Target, a bacterial SCP2 domain-containing protein: MGFPYKDPEQARAFVFEFIDRLRNVDVIREGWQKLDMLIAIHIKQPDIDFWIDTRGGKLELLTEKPEGEEEAALTLTADLFHKLYTGQENAMMAFTQRKIQPKGRVSGIMQLTNTMPQAVAVYREYLKEKGLGA

Starting binder, a nanobody: DVQLVESGGGLVQAGGSLRLSCAASGFTFSDSFLYWGRQAPGKGREWVSGISNYGNNMAYASSVKGRFTISRDNAKNTLYLQMNNLKPEDTALYYCAKFTVTDEGSRDYWGQGTQVTVSS

This is the structural model for those sequences.
């Protein structure tokens, strides 16, 4: 089953709740907080844009671009997002095959791919709770 | 300034083994994602295996999983590919690549490659 929503507002709500759950996993949260940068995430088909602000050791998830220069950006489709977080696709392959299109200073972000097993576990449980992972 | 030099290719019988090496210079090796690709005659490039900068996250194409092992030695600036149980379809020019990201996007730096030929 692919990404479950085609309507942008439903898709945004779905993705945002998932990402909010990830912030509650210690190893994931702590890894992101150490980056100390403003990061843009651009999901396509449907289009969902958000920003992760880790400057000063914070971890804020924002729906509108905050002040400051974004130091990194990642662009990917919603279908790929779903494949990554269901464990159907490897994040390192996705980067090097250009399925994730990176810009800027992403080396630290790419390092965080080692926490994908924990994120996959969260997403699979999230799908089950939503009645989408049967 | 980025240099990647592959070695260890050759002619081998089906079922045999080879170990490829990629000597790297001109960049901070431990900060880089690296991968092996291959190109068979008349075909496009195929992604084979990749490894994270600390060597703790590895990925393999389905065609080689269980037979090939990627590794890196950050002290020697060297990437490796151990290839076991080789098959004629593994015949290709094998090259290592450095995945690089800039403010304008991503690009790869490639070595010249090392030829692997698997005879039946």

The target site combines a largely hydrophobic helical surface (Met92, Met93, Phe95, Thr96, Met110) with strand residue Pro102 and loops carrying Arg98 and Gly104 to Ser107. Numbering runs sequentially along each chain, without an antibody scheme. All structures and outcomes here are computed predictions, and real binding may differ. Each design is compared with the template, the best design so far, initially the starting binder.

Do p.Ser106Asn, p.Arg107Phe and p.Asp108Lys raise, lower or preserve binding? They are predicted to lower it greatly. In the template's CDR3, Ser106 hydrogen-bonds to target Arg98 and Asp108 forms a salt bridge with it. The edited binder has no reliable placement. Lysine may repel the arginine, although the other edits could contribute.

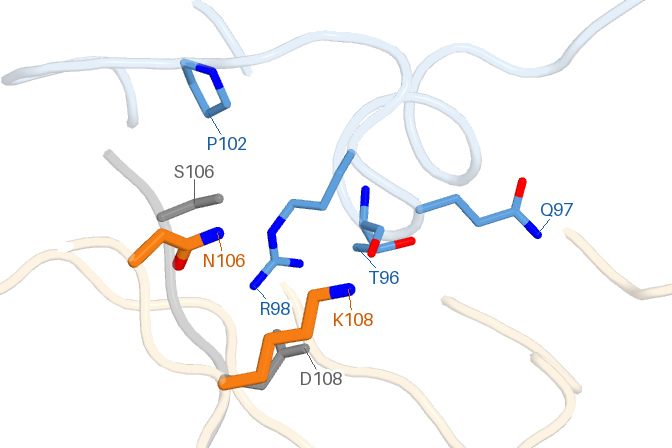
Edits p.Ser106Asn and p.Asp108Lys are overlaid on the template's pose, with old side chains gray, new ones orange and target residues, including Arg98 and Pro102, blue. These views use one predicted model apiece and draw its polar contacts as dashes; the text follows the consensus of the predictions, so the two can differ.

Would you expect p.Ala59Met and p.Asp108Arg to improve, impair or maintain binding? They likely impair it severely, and no dependable complex emerges. Methionine may crowd target Met93, against which the binder's small Ala59 rests, while arginine puts a like charge opposite target Arg98.

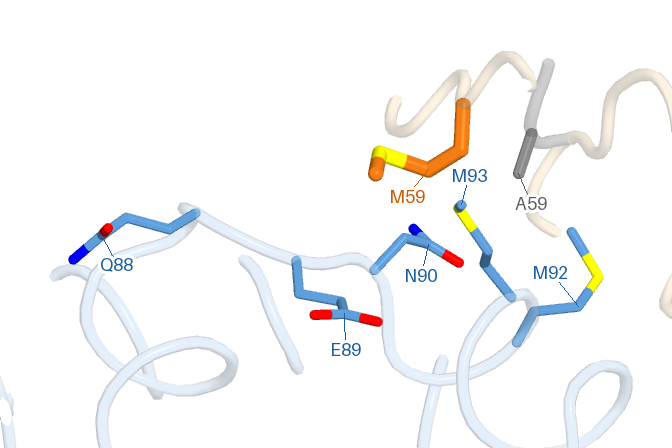
Edit p.Ala59Met is shown near target Asn90, Met92 and Met93.

Were the binder to carry p.Tyr35Arg, p.Asn53Tyr and p.Phe99Pro, how would it fare? Likely far worse than the template. Binder Tyr35 normally meets target Thr96, and binder Phe99 lies against target Phe95, Thr96, Arg98, Pro102 and Met110. Losing both rings plausibly explains why the docking becomes uncertain.

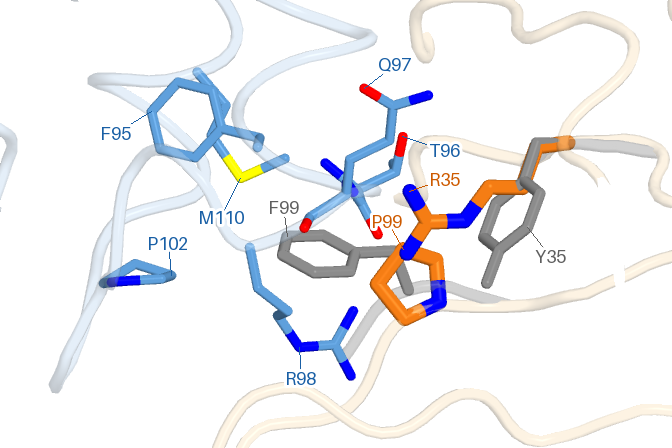
Edits p.Phe99Pro and p.Tyr35Arg are overlaid on the template's pose near target Phe95, Thr96 and Met110.

Do p.Phe33Leu and p.Ser106Ala raise, lower or preserve binding? They are predicted to raise it, and this design becomes the template. In CDR1, Leu33 keeps the ring's contacts with target Met92 and Met110 and adds Thr96, suggesting that a smaller, flexible hydrophobe fits better. Binder Ala106 still meets target Arg98 and Pro102, so serine's hydrogen bond seems dispensable.

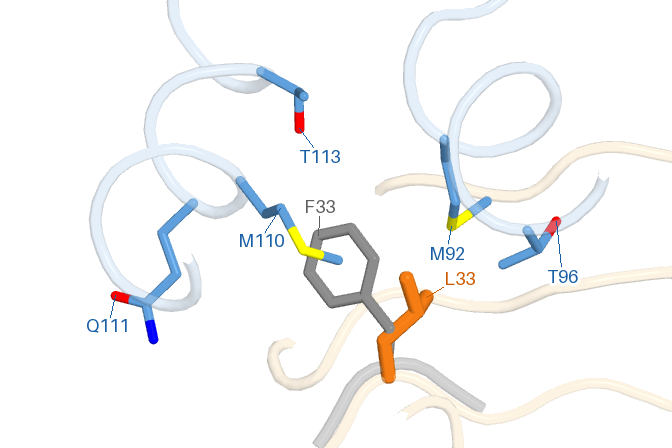
Edit p.Phe33Leu is shown with target Met92, Thr96 and Met110.

Would you expect p.Ser52Asp, p.Tyr54Ser, p.Thr102Asp and p.Arg107Tyr to improve, impair or maintain binding? They likely improve it, and all are carried forward. The new side chains make little contact, and binder position 102 loses its backbone hydrogen bond to target Gly104. However, the binder shifts, moving its Val101 from target Pro102 and Lys103 onto Ser107 and Met110. That repacking may supply the gain.

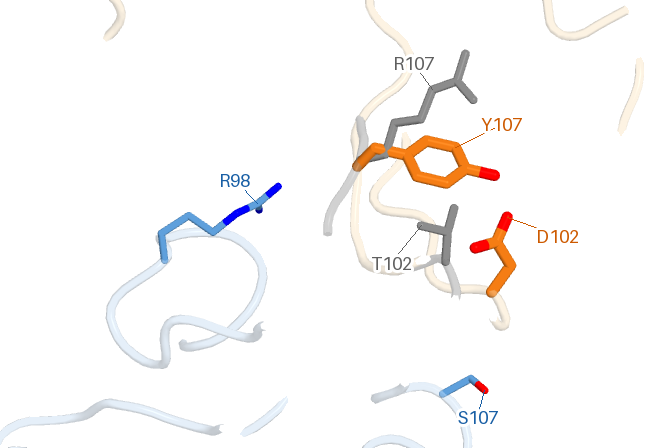
Edits p.Thr102Asp and p.Arg107Tyr appear near target Arg98 and Ser107, with the old binder overlaid on the new pose.

Were the binder to carry p.Phe99Leu, p.Gly105Leu and p.Asp108Ile, how would it fare? Likely far worse, with no convincing bound arrangement. Leucine offers less surface than phenylalanine to target Phe95 and Met110, and isoleucine cannot form the salt bridge to target Arg98. Either loss could be responsible.

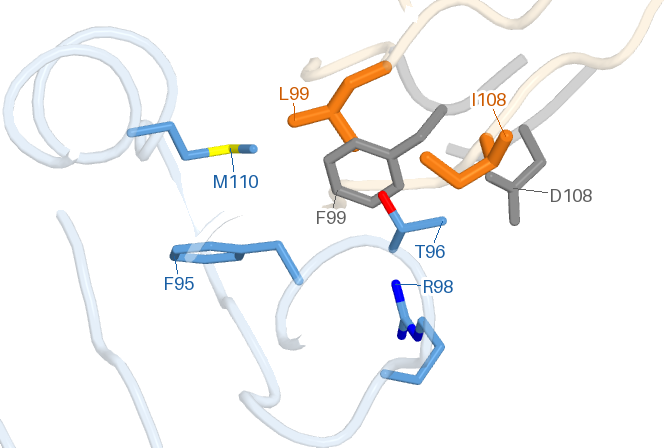
Edits p.Phe99Leu and p.Asp108Ile are shown with target Phe95, Thr96, Arg98 and Met110.

Do p.Leu33Trp, p.Thr100Val, p.Val101Leu and p.Ala106Glu raise, lower or preserve binding? They are predicted to lower it. Binder Glu106 gains a salt bridge to target Arg98, and binder Leu101 reaches target Phe95 and Pro102. But binder Trp33 trades target Met93 and Thr96 for Phe95 and Met110, while binder Phe99 loses Met110. The bulky indole may disturb packing enough to outweigh the additions.

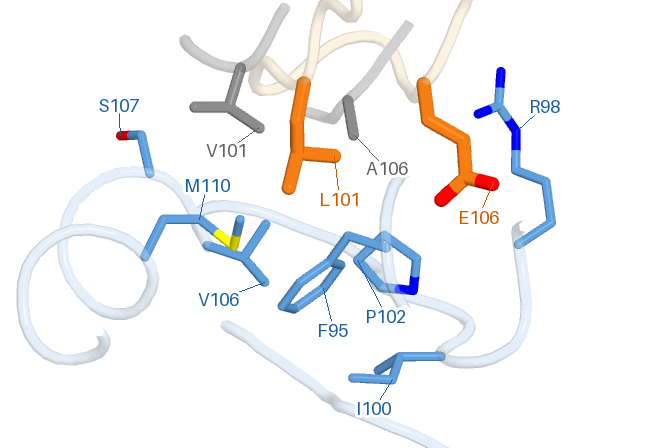
Edits p.Val101Leu and p.Ala106Glu are shown with target Phe95, Arg98, Pro102 and Val106.

Would you expect p.Leu33Tyr and p.Val101Leu to improve, impair or maintain binding? They likely impair it. Binder Tyr33 keeps target Met92 and Met93 but loses Thr96, and neither Leu101 nor Phe99 of the binder now rests against target Met110. An aromatic at 33 may again be unsettling the fit, though the edits are not separated.

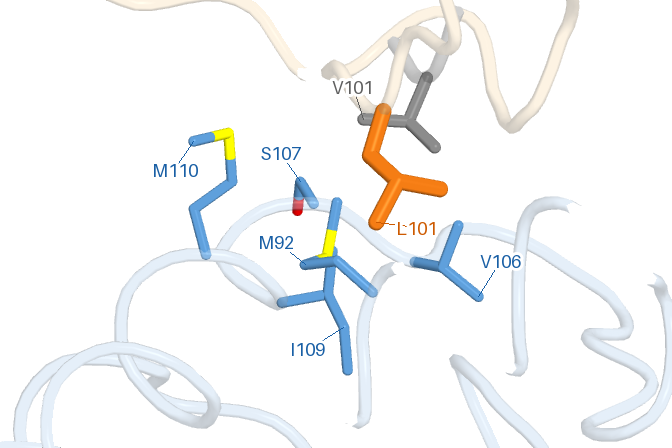
Edit p.Val101Leu is shown near target Val106, Ser107 and Met110.

Were the binder to carry p.Gly50Glu, p.Asp103Leu and p.Tyr107His, how would it fare? Likely far worse, and its position on the target is unresolved. The replaced residues only graze the target, so lost contacts explain little. One possibility is that binder position 50, near target Met93, has no room for a charged side chain.

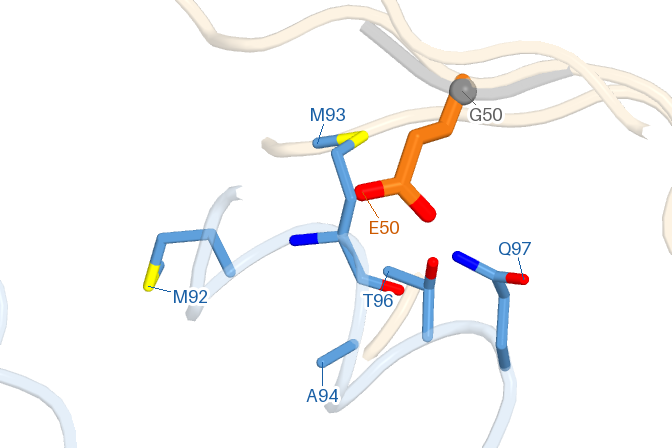
Edit p.Gly50Glu is overlaid on the template's pose near target Met93 and Thr96.

Do the reversions p.Leu33Phe, p.Asp102Thr and p.Tyr107Arg raise, lower or preserve binding? They are predicted to lower it. The binder moves, and its Thr102 regains the backbone hydrogen bond to target Gly104. Yet binder Phe33 leaves target Met92, Met93 and Thr96 for Met110 and Gln111, and binder Val101 loses target Ser107 and Met110. The template's packing appears to be worth more than the recovered bond.

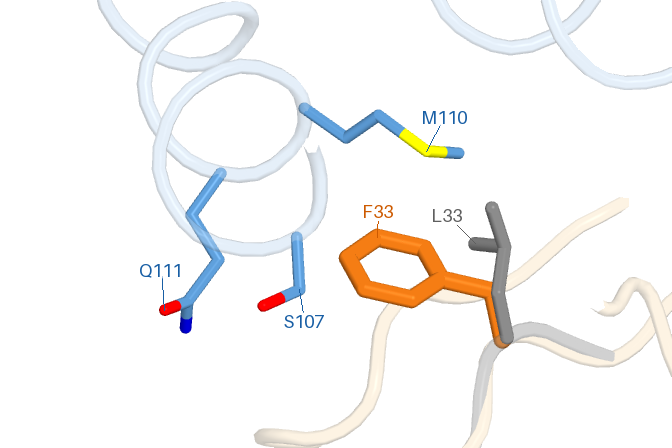
Edit p.Leu33Phe appears near target Met110 and Gln111, with the old binder overlaid on the new pose.

Would you expect p.Glu104Asn and p.Asp108Gln to improve, impair or maintain binding? They likely impair it severely. Binder position 104 only brushes the target before and after, whereas binder Gln108 gives up the salt bridge to target Arg98, and binder Phe99 also loses that arginine. This suggests that a neutral polar group cannot replace the charge at 108.

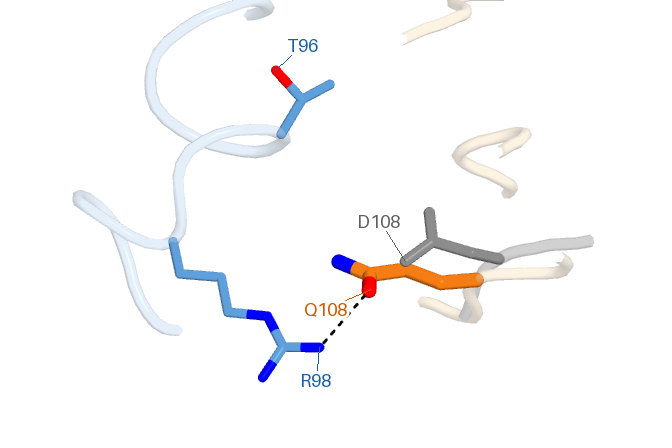
Edit p.Asp108Gln is shown with target Thr96 and Arg98.

Were the binder to carry p.Leu33Ile, p.Gly105Val and p.Tyr107Phe, how would it fare? Likely far worse. Binder Leu33 nestles against target Met92, Met93 and Thr96, which isoleucine, branching closer to the backbone, only skims. The other positions remain marginal contacts, although replacing glycine could also strain CDR3.

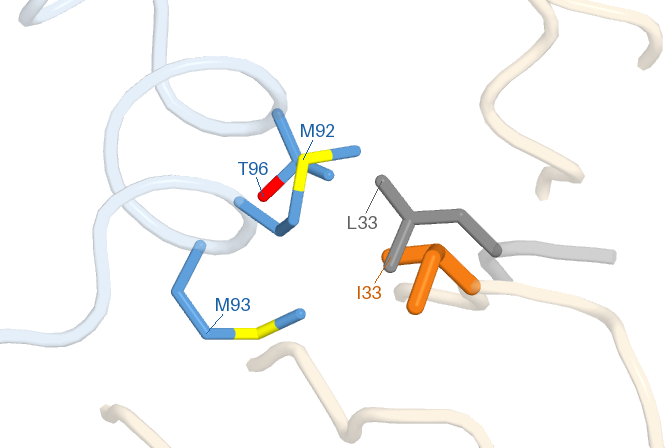
Edit p.Leu33Ile is shown with target Met92, Met93 and Thr96.

Do p.Leu33Tyr, p.Asn57Val, p.Ala59Leu and p.Asp108Thr raise, lower or preserve binding? They are predicted to lower it greatly, leaving no trustworthy pose. Larger side chains at binder positions 33 and 59 may crowd target Met93, and threonine lacks the charge that pairs with target Arg98.

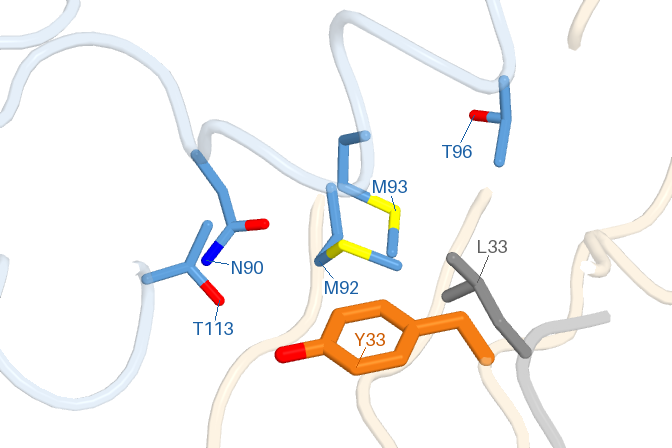
Edit p.Leu33Tyr is shown near target Met92, Met93 and Thr96.

Would you expect p.Gly50Ile, p.Asp52Glu and p.Phe99Leu to improve, impair or maintain binding? They likely impair it severely, and the binder cannot be placed reliably. The CDR2 edits add bulk near target Met93, while leucine removes the ring lying against target Phe95, Thr96, Arg98 and Met110. Crowding and lost packing may both contribute.

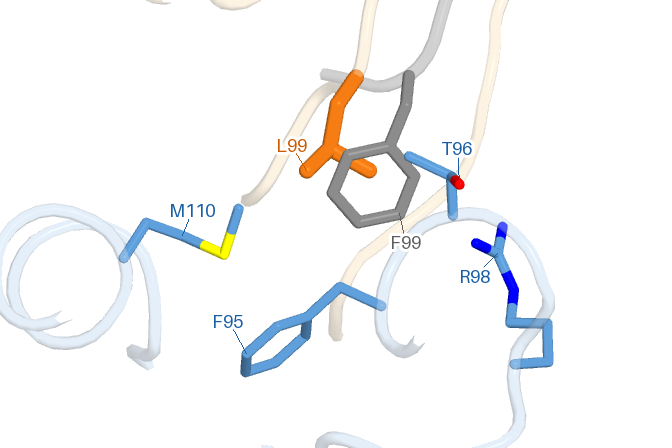
Edit p.Phe99Leu is shown with target Phe95, Thr96, Arg98 and Met110.

Were the binder to carry p.Phe99Trp and p.Asp103Asn, how would it fare? Likely far worse. Binder Trp99 hydrogen-bonds to the backbone of target Phe95, and binder Asn103 settles against target Arg105. However, the larger ring loses target Arg98, and binder Val101 loses target Met110. These changes hint at a poorer fit but hardly explain so large a drop.

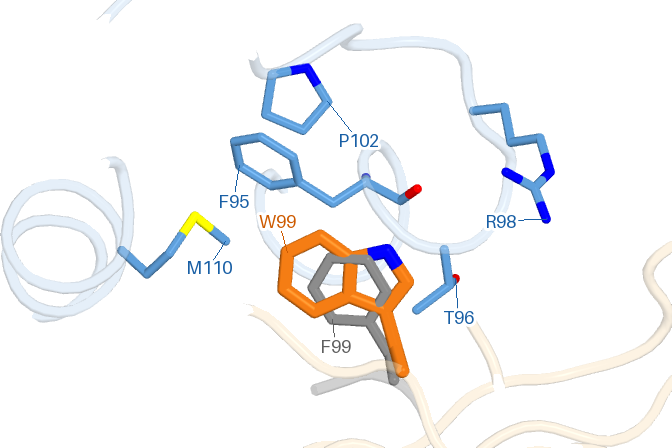
Edit p.Phe99Trp is shown with target Phe95, Arg98, Pro102 and Met110.

Do p.Asp102Asn and p.Asp103Thr raise, lower or preserve binding? They are predicted to lower it. Both positions touch the target lightly before and after, so the effect may be indirect. Binder Val101 slips from target Ser107 and Met110 to Pro102, and binder Ala106 replaces Phe99 against target Arg98. The aspartates may help position CDR3.

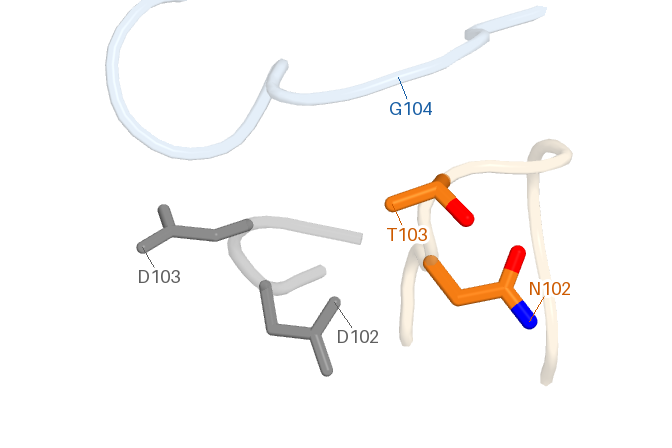
Edits p.Asp102Asn and p.Asp103Thr appear near target Gly104, with the old binder overlaid on the new pose.

Would you expect p.Asp31Lys, p.Asn53Pro and p.Val101Leu to improve, impair or maintain binding? They likely improve it, and all are kept. Binder Lys31 and Pro53 make little or no contact, while Leu101 spans target Pro102, Val106 and Met110. Backbone hydrogen bonds form from binder Asp102 to target Val106 and Ser107, and from binder Gly105 to target Gly104. Leucine may seat the loop better here than in the earlier designs pairing it with an aromatic at 33, but its contribution is not isolated.

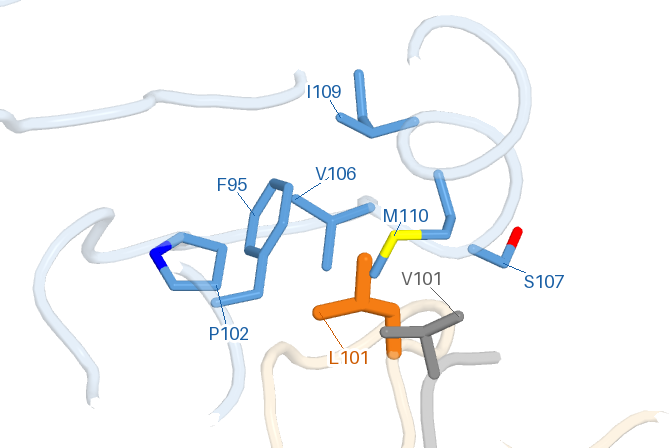
Edit p.Val101Leu is shown with target Pro102, Val106 and Met110.

This last design is the best overall and is predicted to be far better than the start. It carries p.Asp31Lys, p.Phe33Leu, p.Ser52Asp, p.Asn53Pro, p.Tyr54Ser, p.Val101Leu, p.Thr102Asp, p.Ser106Ala and p.Arg107Tyr.

Final binder: DVQLVESGGGLVQAGGSLRLSCAASGFTFSKSLLYWGRQAPGKGREWVSGIDPSGNNMAYASSVKGRFTISRDNAKNTLYLQMNNLKPEDTALYYCAKFTLDDEGAYDYWGQGTQVTVSS

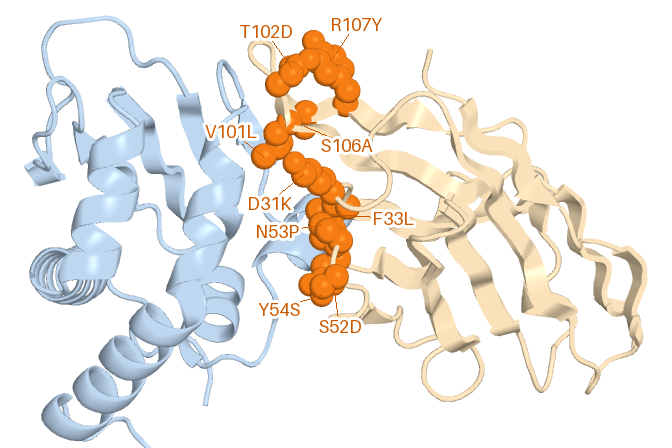
The final complex shows the target in pale blue and the binder in pale orange, with side chains that differ from the start as orange spheres.

Because the edits come in groups, this target's preferences at single positions are inferences. The predictions most consistently favor binder Asp108, whose charge pairs with target Arg98, and binder Phe99, whose ring covers target Phe95, Thr96 and Met110. They also favor medium-sized aliphatic side chains: binder Leu33 against target Met92 and Thr96, and binder Leu101 against target Pro102, Val106 and Met110. The binder's aromatic Tyr35 and Trp47 and small Ala59 and Ala106 complete the packing, while its Asp102, Asp103 and Gly105 hydrogen-bond to the target's Gly104 to Ser107 loop.

In the binder, the predictions argue against neutral or positive residues at 108, smaller or larger replacements at 99, aromatics or isoleucine at 33, and added bulk at Gly50 or Gly105. They favor keeping CDR3 packed against target Met110, even over gaining an extra salt bridge or hydrogen bond.